# Mutations in a minibinder against MORN repeat-containing protein 2

The starting design is a 65-residue minibinder with no well-defined placement on its target, MORN repeat-containing protein 2 from Euteleostomi. All structures and binding outcomes described here come from computation, not experiment.

Target sequence: MSEESGLSDEGPRKVSYIFPNGDSYEGESIKSESGVVMRSGPGTQISANGVVYTGDWQEDQMNGRGTVAYPSGAIYEGELKDNRYHGRGTYTFPDGSKYTGAFFNNRLEGEGTFTCPKGLVWTGDFHGKAALGLKLQHNF

Starting design: GEKITITNEPIEVEEDEDAGLPFIVEFDEDSLSEEELEEQRQLKQRNFNRMDPPQQKYRNRVIVQ

The predicted pose of the binder on its target:
């Protein structure tokens, strides 16, 4: 068996676990020196409440790129850091409208677009979960 | 053989001030057609939807000894 100095990383392992609360995980993991198995690498978690994350993990946290699908029909696709939307991404609401742009700690930040269900695209600055003065984009 | 311990430890989830707030978007209405104005009005009504944050409510631990 491989040995890892300092980090106790024995290399990626493919695992499939169902936890007592009903969460399940299938994907890559690593094991620490103390025997703690942590999600690390590509994997899918299905939470007991029906939320499904498929994407990258680092040290038991959603970190990297992935997709979060909610029972409501909402979907996030993009970058995550420490279990939060962080970086470039698209959040699609249950009605089909969506925001595309930057996220910081689950909040919308900076220039982005809002696309309505019929496909009209509005651009402007987003801050938190709000934007003022979005302009209809006719040419892009 | 090997001993496997599986636990669920609640994680204190940091407050997300915006988790319960509607997604609020205001549009510039310059030069919109009647159809675009009606669509905008419907979007404002529908944008009471919340943006759900991704949350890990439990630290799901597997220990292999």

Each mutant is compared with the parent sequence, the highest-ranking design up to that point.

## E14A

Predicted binding is unchanged by E14A. The mutation removes a negative charge from a binder loop, and the small Ala14 forms no consistent contact with the target. The starting design remains the parent sequence.

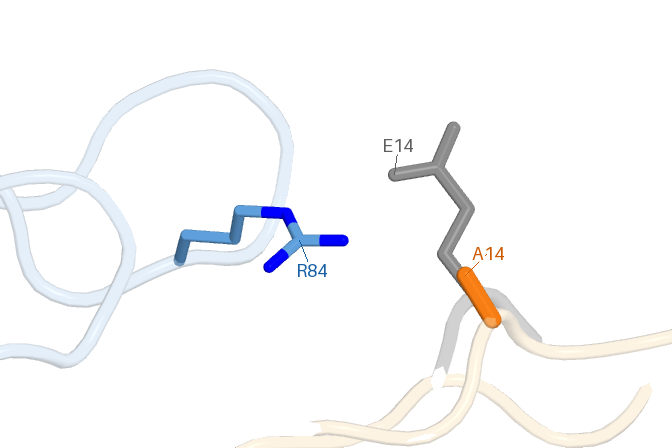
E14A beside target Arg84, with the old side chain in gray, the new one in orange and the target in blue. These views use one predicted model apiece and draw its polar contacts as dashes; some don't hold up in repeat predictions, and the text doesn't count them.

## F23L

F23L is predicted to be neutral. In the mutant, loop residue Leu23 lies against target Phe93, Leu108, Phe114 and Lys129. This largely nonpolar patch suits leucine, but the unsettled parent offers no reliable Phe23 contacts for comparison. The mutation is not kept.

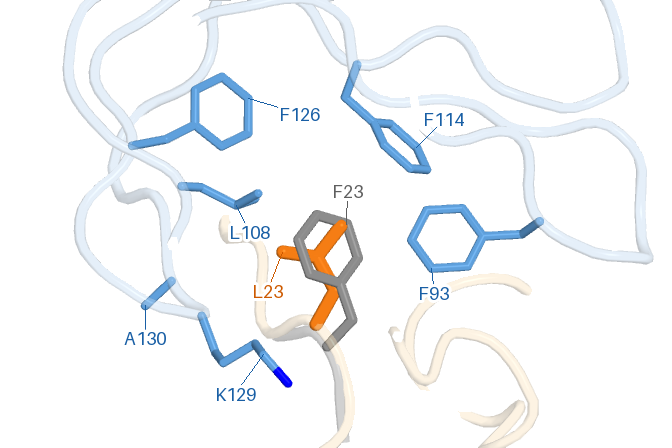
F23L with target Phe93, Leu108, Phe114, Phe126, Lys129 and Ala130.

## D18E

The D18E mutant ranks about level with the parent sequence and is set aside. It lengthens an acidic loop side chain by one methylene group, and the binder's placement is uncertain with either residue.

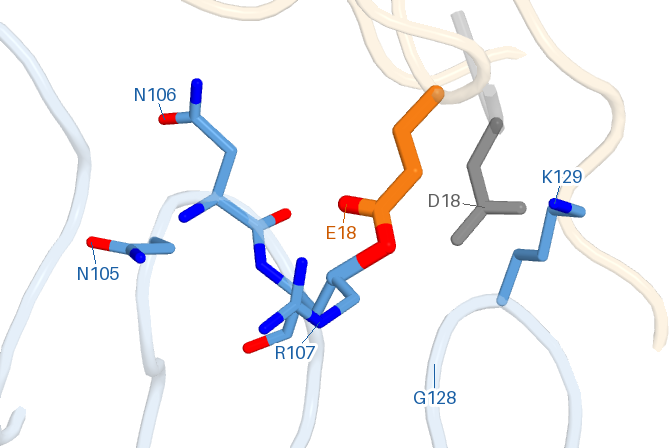
D18E with target Asn106, Arg107, Gly128 and Lys129.

## K44M

K44M is predicted to improve binding by a large margin. Where the lysine version has no dependable placement, Met44 in the binder's helix rests against target Phe114, Trp122 and Leu134. Lysine would bring a charge onto this hydrophobic surface, with a cost for shedding its water. Methionine is similarly long and flexible but uncharged, which probably lets the helix settle there. This mutant becomes the parent sequence.

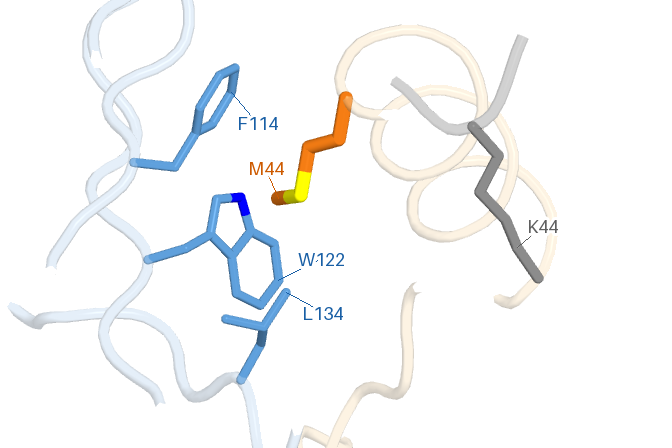
K44M with target Phe114, Trp122 and Leu134, the old binder being superimposed on the new pose.

## D52E

D52E leaves predicted binding unchanged. The backbone of binder loop residue Asp52 hydrogen-bonds to target Tyr70, Tyr85 and Tyr91, and the residue also lies against Tyr70. Glu52 preserves all this and adds a hydrogen bond to target Ser72. The extra bond brings no evident gain, and the parent sequence keeps Asp52.

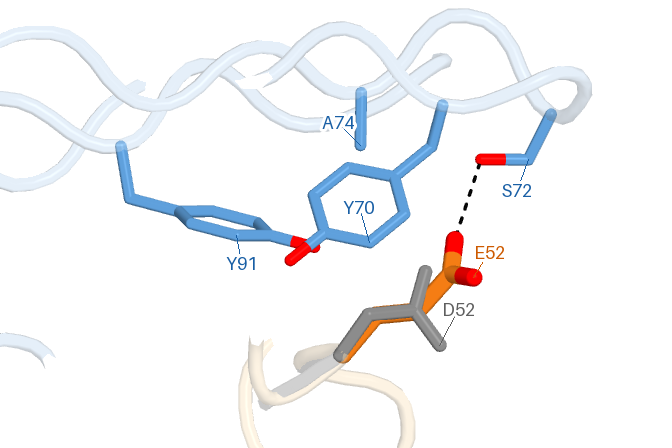
D52E with target Tyr70, Ser72, Ala74 and Tyr91.

## Q40I

The predicted effect of Q40I is neutral. On the binder's helix, Gln40 touches target Cys116 and Trp122 and hydrogen-bonds to the latter, whereas Ile40 keeps only nonpolar contact with Trp122. Binder Leu43 also loses target Pro117, and binder Met44 loses Trp122. The contacts do not explain why these losses are tolerated. The mutation is dropped.

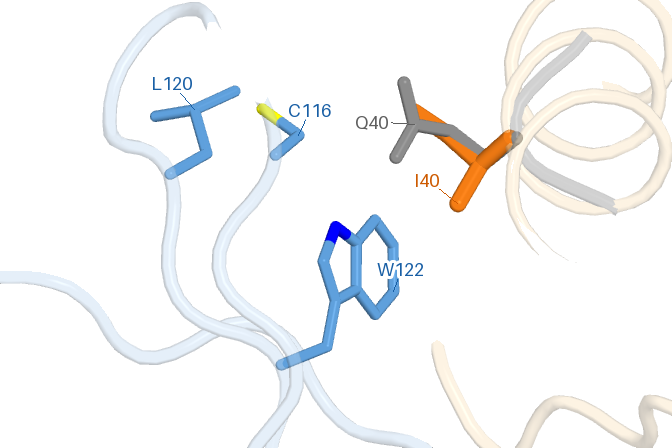
Q40I with target Cys116, Leu120 and Trp122.

## E14D and L32V

Together, E14D and L32V rank about the same as the parent sequence. Binder Asp14 maintains the salt bridge that Glu14 makes with target Arg84. In another binder loop, Leu32 leans on target Trp122, while the shorter Val32 only grazes Trp122 and Leu136. Binder Glu36 gains a salt bridge to target Lys118, and binder Arg61 gains contact with target Val36. These gains may offset the looser packing, but neither mutation is kept.

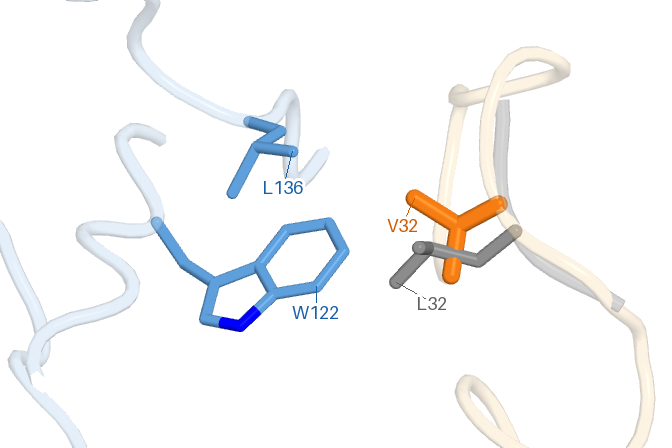
L32V with target Trp122 and Leu136.

## P53F and Q56L

Predicted binding is unchanged when P53F and Q56L are combined. Both lie in a binder loop. The backbone hydrogen bond from Pro53 to target Tyr70 gives way to Phe53 packing against target Tyr85 and Asn106. Leu56 stays against target Asn83 but cannot make the hydrogen bond of Gln56 to target Gln45.

Nearby, binder Asp52 loses its backbone bond to Tyr70 and gains hydrogen bonds to target Ser72 and Tyr91. The loop appears to exchange one set of interactions for a comparable one, and the parent sequence stands.

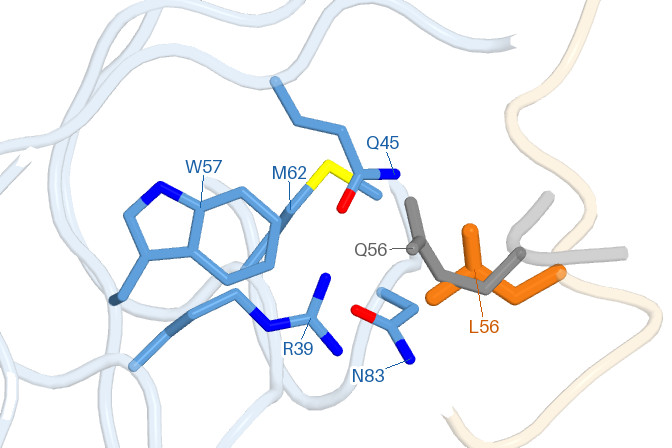
Q56L with target Arg39, Gln45, Trp57, Met62 and Asn83.

## Q40M

Q40M is neither superior nor inferior by the score. Binder Met40 touches target Cys116 and Trp122 as glutamine does, without the hydrogen bond. Binder Leu43 loses target Cys116 and Pro117, and binder Met44 again loses Trp122. As with isoleucine, a more hydrophobic residue here comes with poorer packing by its helix neighbours and no net benefit. Gln40 stays.

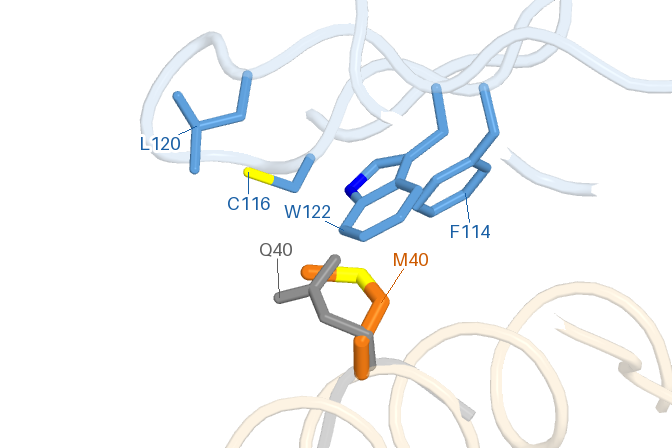
Q40M with target Phe114, Cys116, Leu120 and Trp122.

## R61Q

R61Q is predicted to be neutral. Arg61, in the binder's last strand, only brushes target Phe19 and Val36, while Gln61 sits more firmly against Val36. The positive charge seems dispensable in this background, but the mutation offers no advantage and is not adopted.

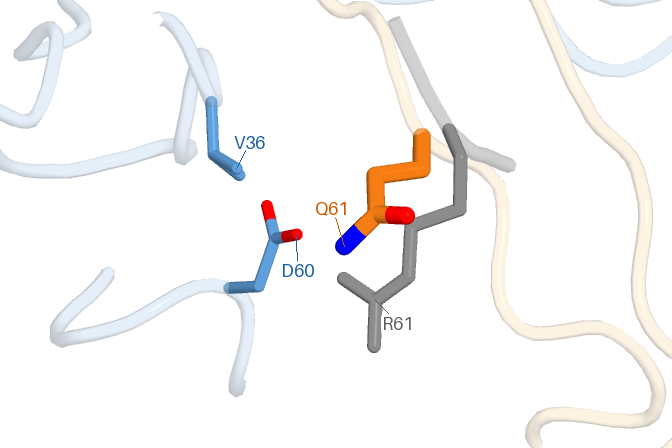
R61Q with target Val36 and Asp60.

## E14D

On its own, E14D leaves predicted binding where it was. Either acidic residue in this binder loop forms a salt bridge with target Arg84, whose long, flexible side chain can presumably accommodate the difference in reach. The parent sequence retains Glu14.

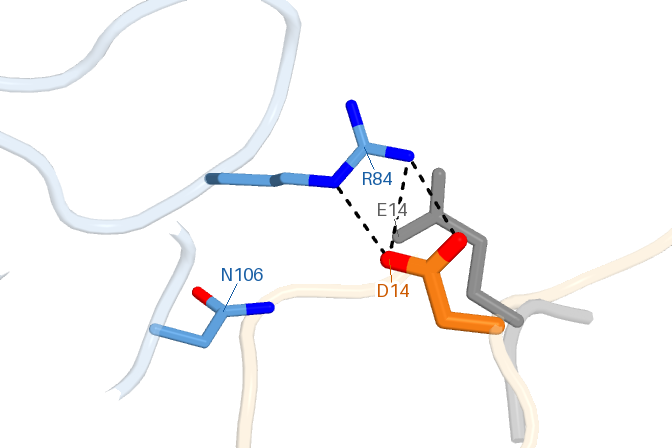
E14D with target Arg84 and Asn106.

## Q65T

The Q65T mutant ranks alongside the parent sequence and is not carried forward. The binder's C-terminal Gln65 makes only glancing contact with target Ser34, and Thr65 has no persistent partner. A hydrogen bond appears elsewhere, between binder Glu29 and target His138. The terminal side chain seems to contribute little.

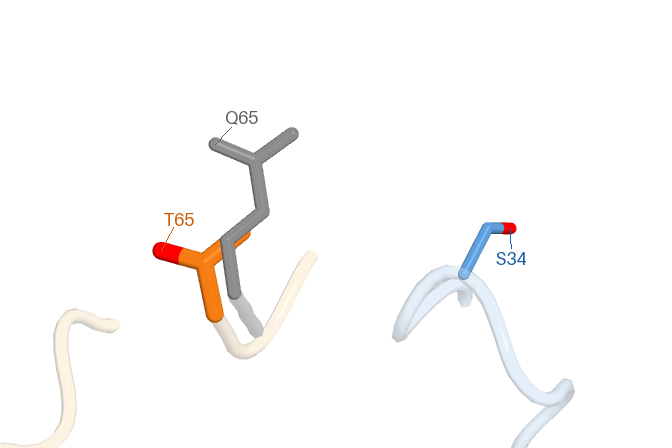
Q65T with target Ser34.

## E14F and D18L

The pair E14F and D18L is predicted to be neutral. Binder Phe14 loses the salt bridge to target Arg84 and scarcely reaches that residue. Binder Asp18 pairs with target Arg107 and touches Lys129, whereas Leu18 lies against Arg107, Gly128 and Lys129.

Binder Asp16 takes over the salt bridge to Arg107. This acid-rich loop may tolerate the mutations because a neighbour can stand in, and because the long stems of arginine and lysine offer leucine some nonpolar surface. Neither mutation is kept.

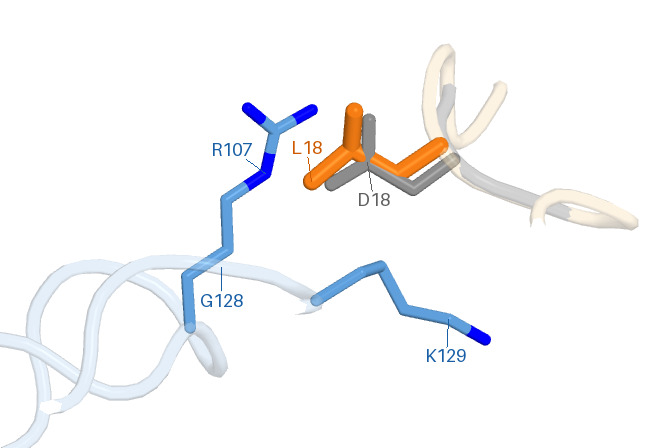
D18L with target Arg107, Gly128 and Lys129.

## E26F

Predicted binding is unchanged by E26F. Position 26, in the binder's second strand, forms main-chain hydrogen bonds with target Ala131, Gly133 and Leu134 and touches Leu132 with either residue. Binder Ile24 loses contact with target Ala130. Strand pairing uses backbone atoms, which probably explains why such different side chains are interchangeable. Glu26 remains.

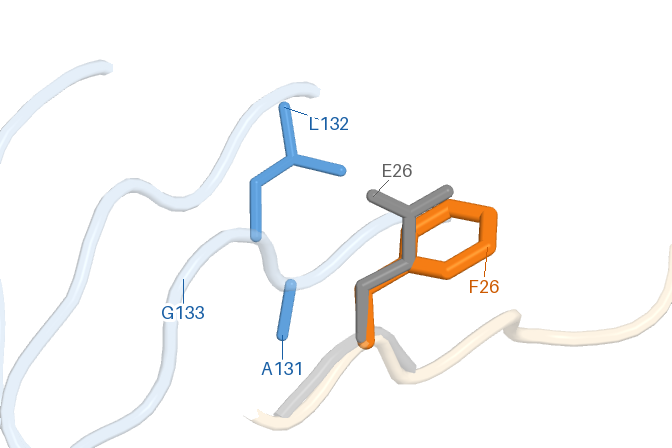
E26F with target Ala131, Leu132 and Gly133.

## N8M and D52E

The mutant carrying N8M and D52E is superior by the score. In the binder's first strand, Asn8 touches target Pro20 and Asn21 and hydrogen-bonds to the backbone and side chain of Asn21. Met8 keeps the packing and gives up those bonds. Binder Glu52 again retains its tyrosine contacts and adds a hydrogen bond to target Ser72. Elsewhere, binder Asn60 gains a hydrogen bond to Asn21, and binder Ile6 loses contact with Pro20.

Because D52E alone is neutral in the same parent, the gain probably comes from N8M or from the combination, although N8M is not tested separately. Methionine may cover the proline ring well while freeing Asn21 for another partner. Both mutations enter the parent sequence.

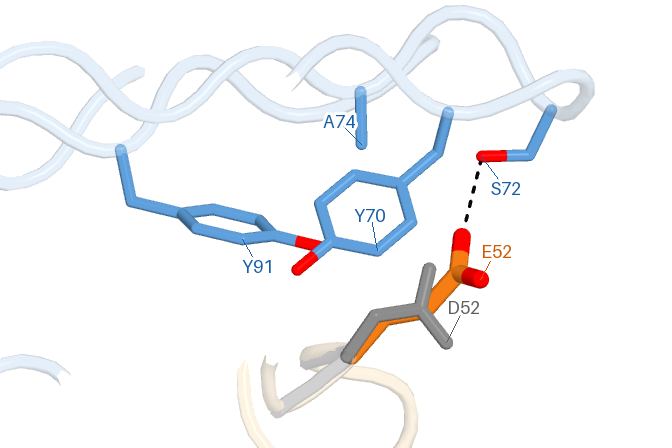
D52E with target Tyr70, Ser72, Ala74 and Tyr91.

## Q56E

Q56E has a neutral effect on predicted binding. Binder Glu56 keeps the hydrogen bond to target Gln45 and adds a salt bridge to target Arg39, but loses the packing of Gln56 against target Met62 and Asn83. The new charge pair may simply balance the lost contact, and the mutation is not retained.

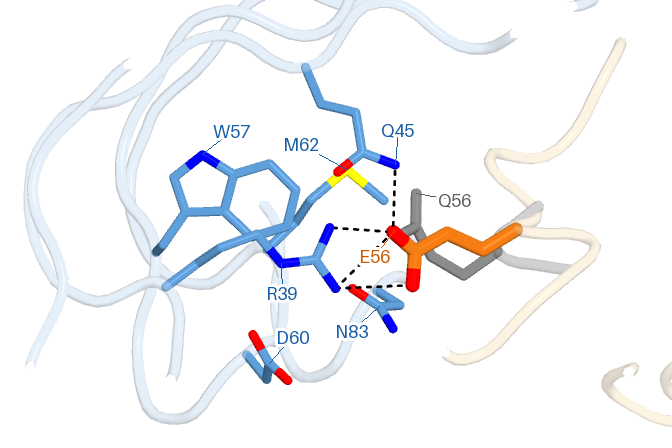
Q56E with target Arg39, Gln45, Trp57, Asp60, Met62 and Asn83.

## V64I

V64I ranks no higher or lower than the parent sequence. Both residues suit the binder's last strand and pair through the backbone with target Gly35. The extra carbon of Ile64 reaches target Val37, apparently too small an addition to matter, so Val64 stays.

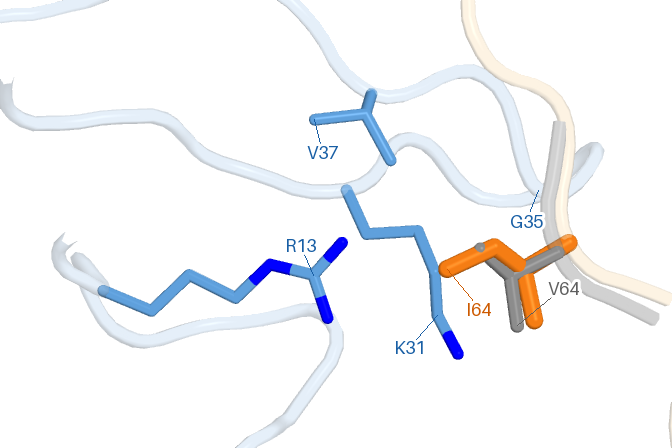
V64I with target Arg13, Lys31, Gly35 and Val37.

## L21K

With L21K, predicted binding is unchanged. This binder loop residue hydrogen-bonds to target Lys129 through its backbone, whether it is leucine or lysine. Unlike at position 44, the side chain has no hydrophobic target surface to cover, which may be why a charge is tolerated. The mutation is not kept.

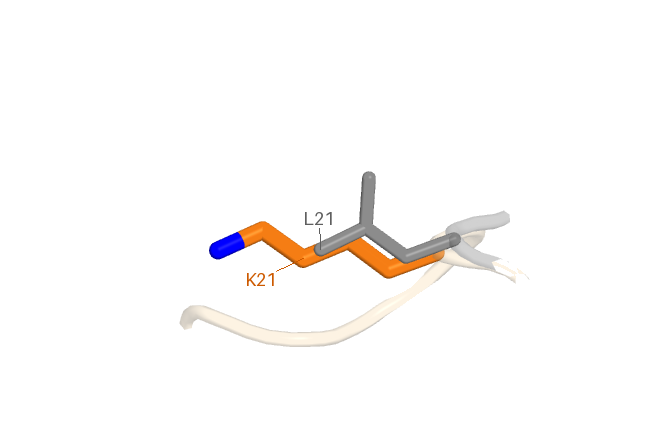
L21K, with no target residue near enough to be drawn.

## P22G

P22G is predicted to impair binding. Proline and glycine alike make only marginal contact with target Lys129, so direct packing does not explain the decline. However, binder Leu21 loses its backbone hydrogen bond to Lys129, and binder Asn60 loses its bond to target Asn21, although binder Glu29 gains one to target His138.

Proline restricts the backbone, whereas glycine frees it. Pro22 therefore probably holds this loop in shape as it leads into the binder's second strand, and it stays in the parent sequence.

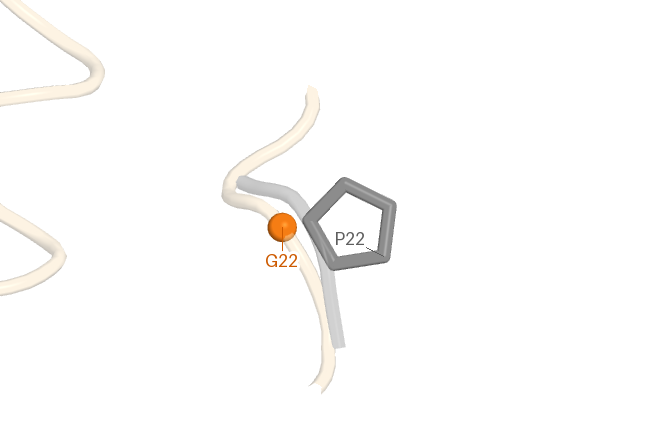
P22G, with no target residue close enough to appear.

## Final design

The highest-ranking design carries N8M, K44M and D52E. It ranks far above the starting design, and its interface is predicted with confidence.

Final sequence: GEKITITMEPIEVEEDEDAGLPFIVEFDEDSLSEEELEEQRQLMQRNFNRMEPPQQKYRNRVIVQ

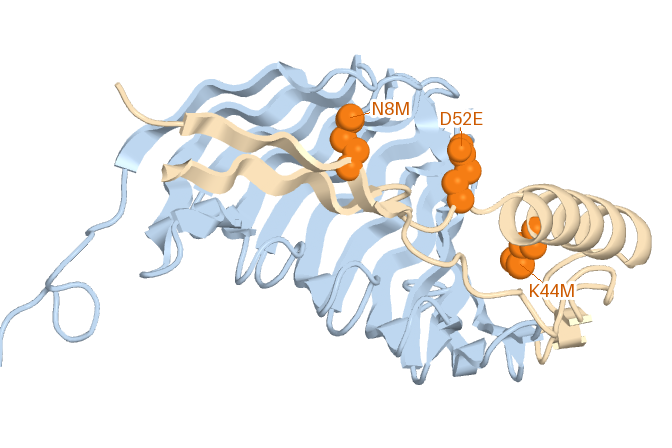
The final complex, with the target in pale blue, the binder in pale orange and the side chains that differ from the start as orange spheres.

## What the target wants from a binder

The predictions chiefly favor nonpolar side chains on the hydrophobic face of the target's strands. Binder Met44 on target Phe114, Trp122 and Leu134 gives the largest gain, and lysine is best avoided there. In the final model, binder Phe48 and Met51 extend this cover over target Phe93, Leu108 and neighbouring aromatic residues, while binder Phe27, Leu32 and Leu37 gather around Trp122. These positions appear suited to bulky hydrophobic residues, though most are not varied.

Strand pairing holds the model at both ends of the target. Binder Ile24, Glu26 and Asp28 pair along the stretch from target Lys129 to Leu134, and binder Val62 and Val64 pair with target Val37 and Gly35. The predictions favor keeping the rigid binder Pro22 just before the first of these pairings, and disfavor glycine there. They also favor binder Met8 against target Pro20 and Asn21, at least together with binder Glu52, whose backbone engages target Tyr70, Tyr85 and Tyr91.

The surrounding polar contacts are more forgiving. Acids at binder positions 14 and 18 complement target Arg84 and Arg107 but can be replaced without a predicted penalty. An added salt bridge at position 56 brings no gain, nor does greater hydrophobicity at 26, 40 or 64. Overall, the predictions favor keeping charge off the central hydrophobic patch and preserving the backbone shape that lets the strands pair.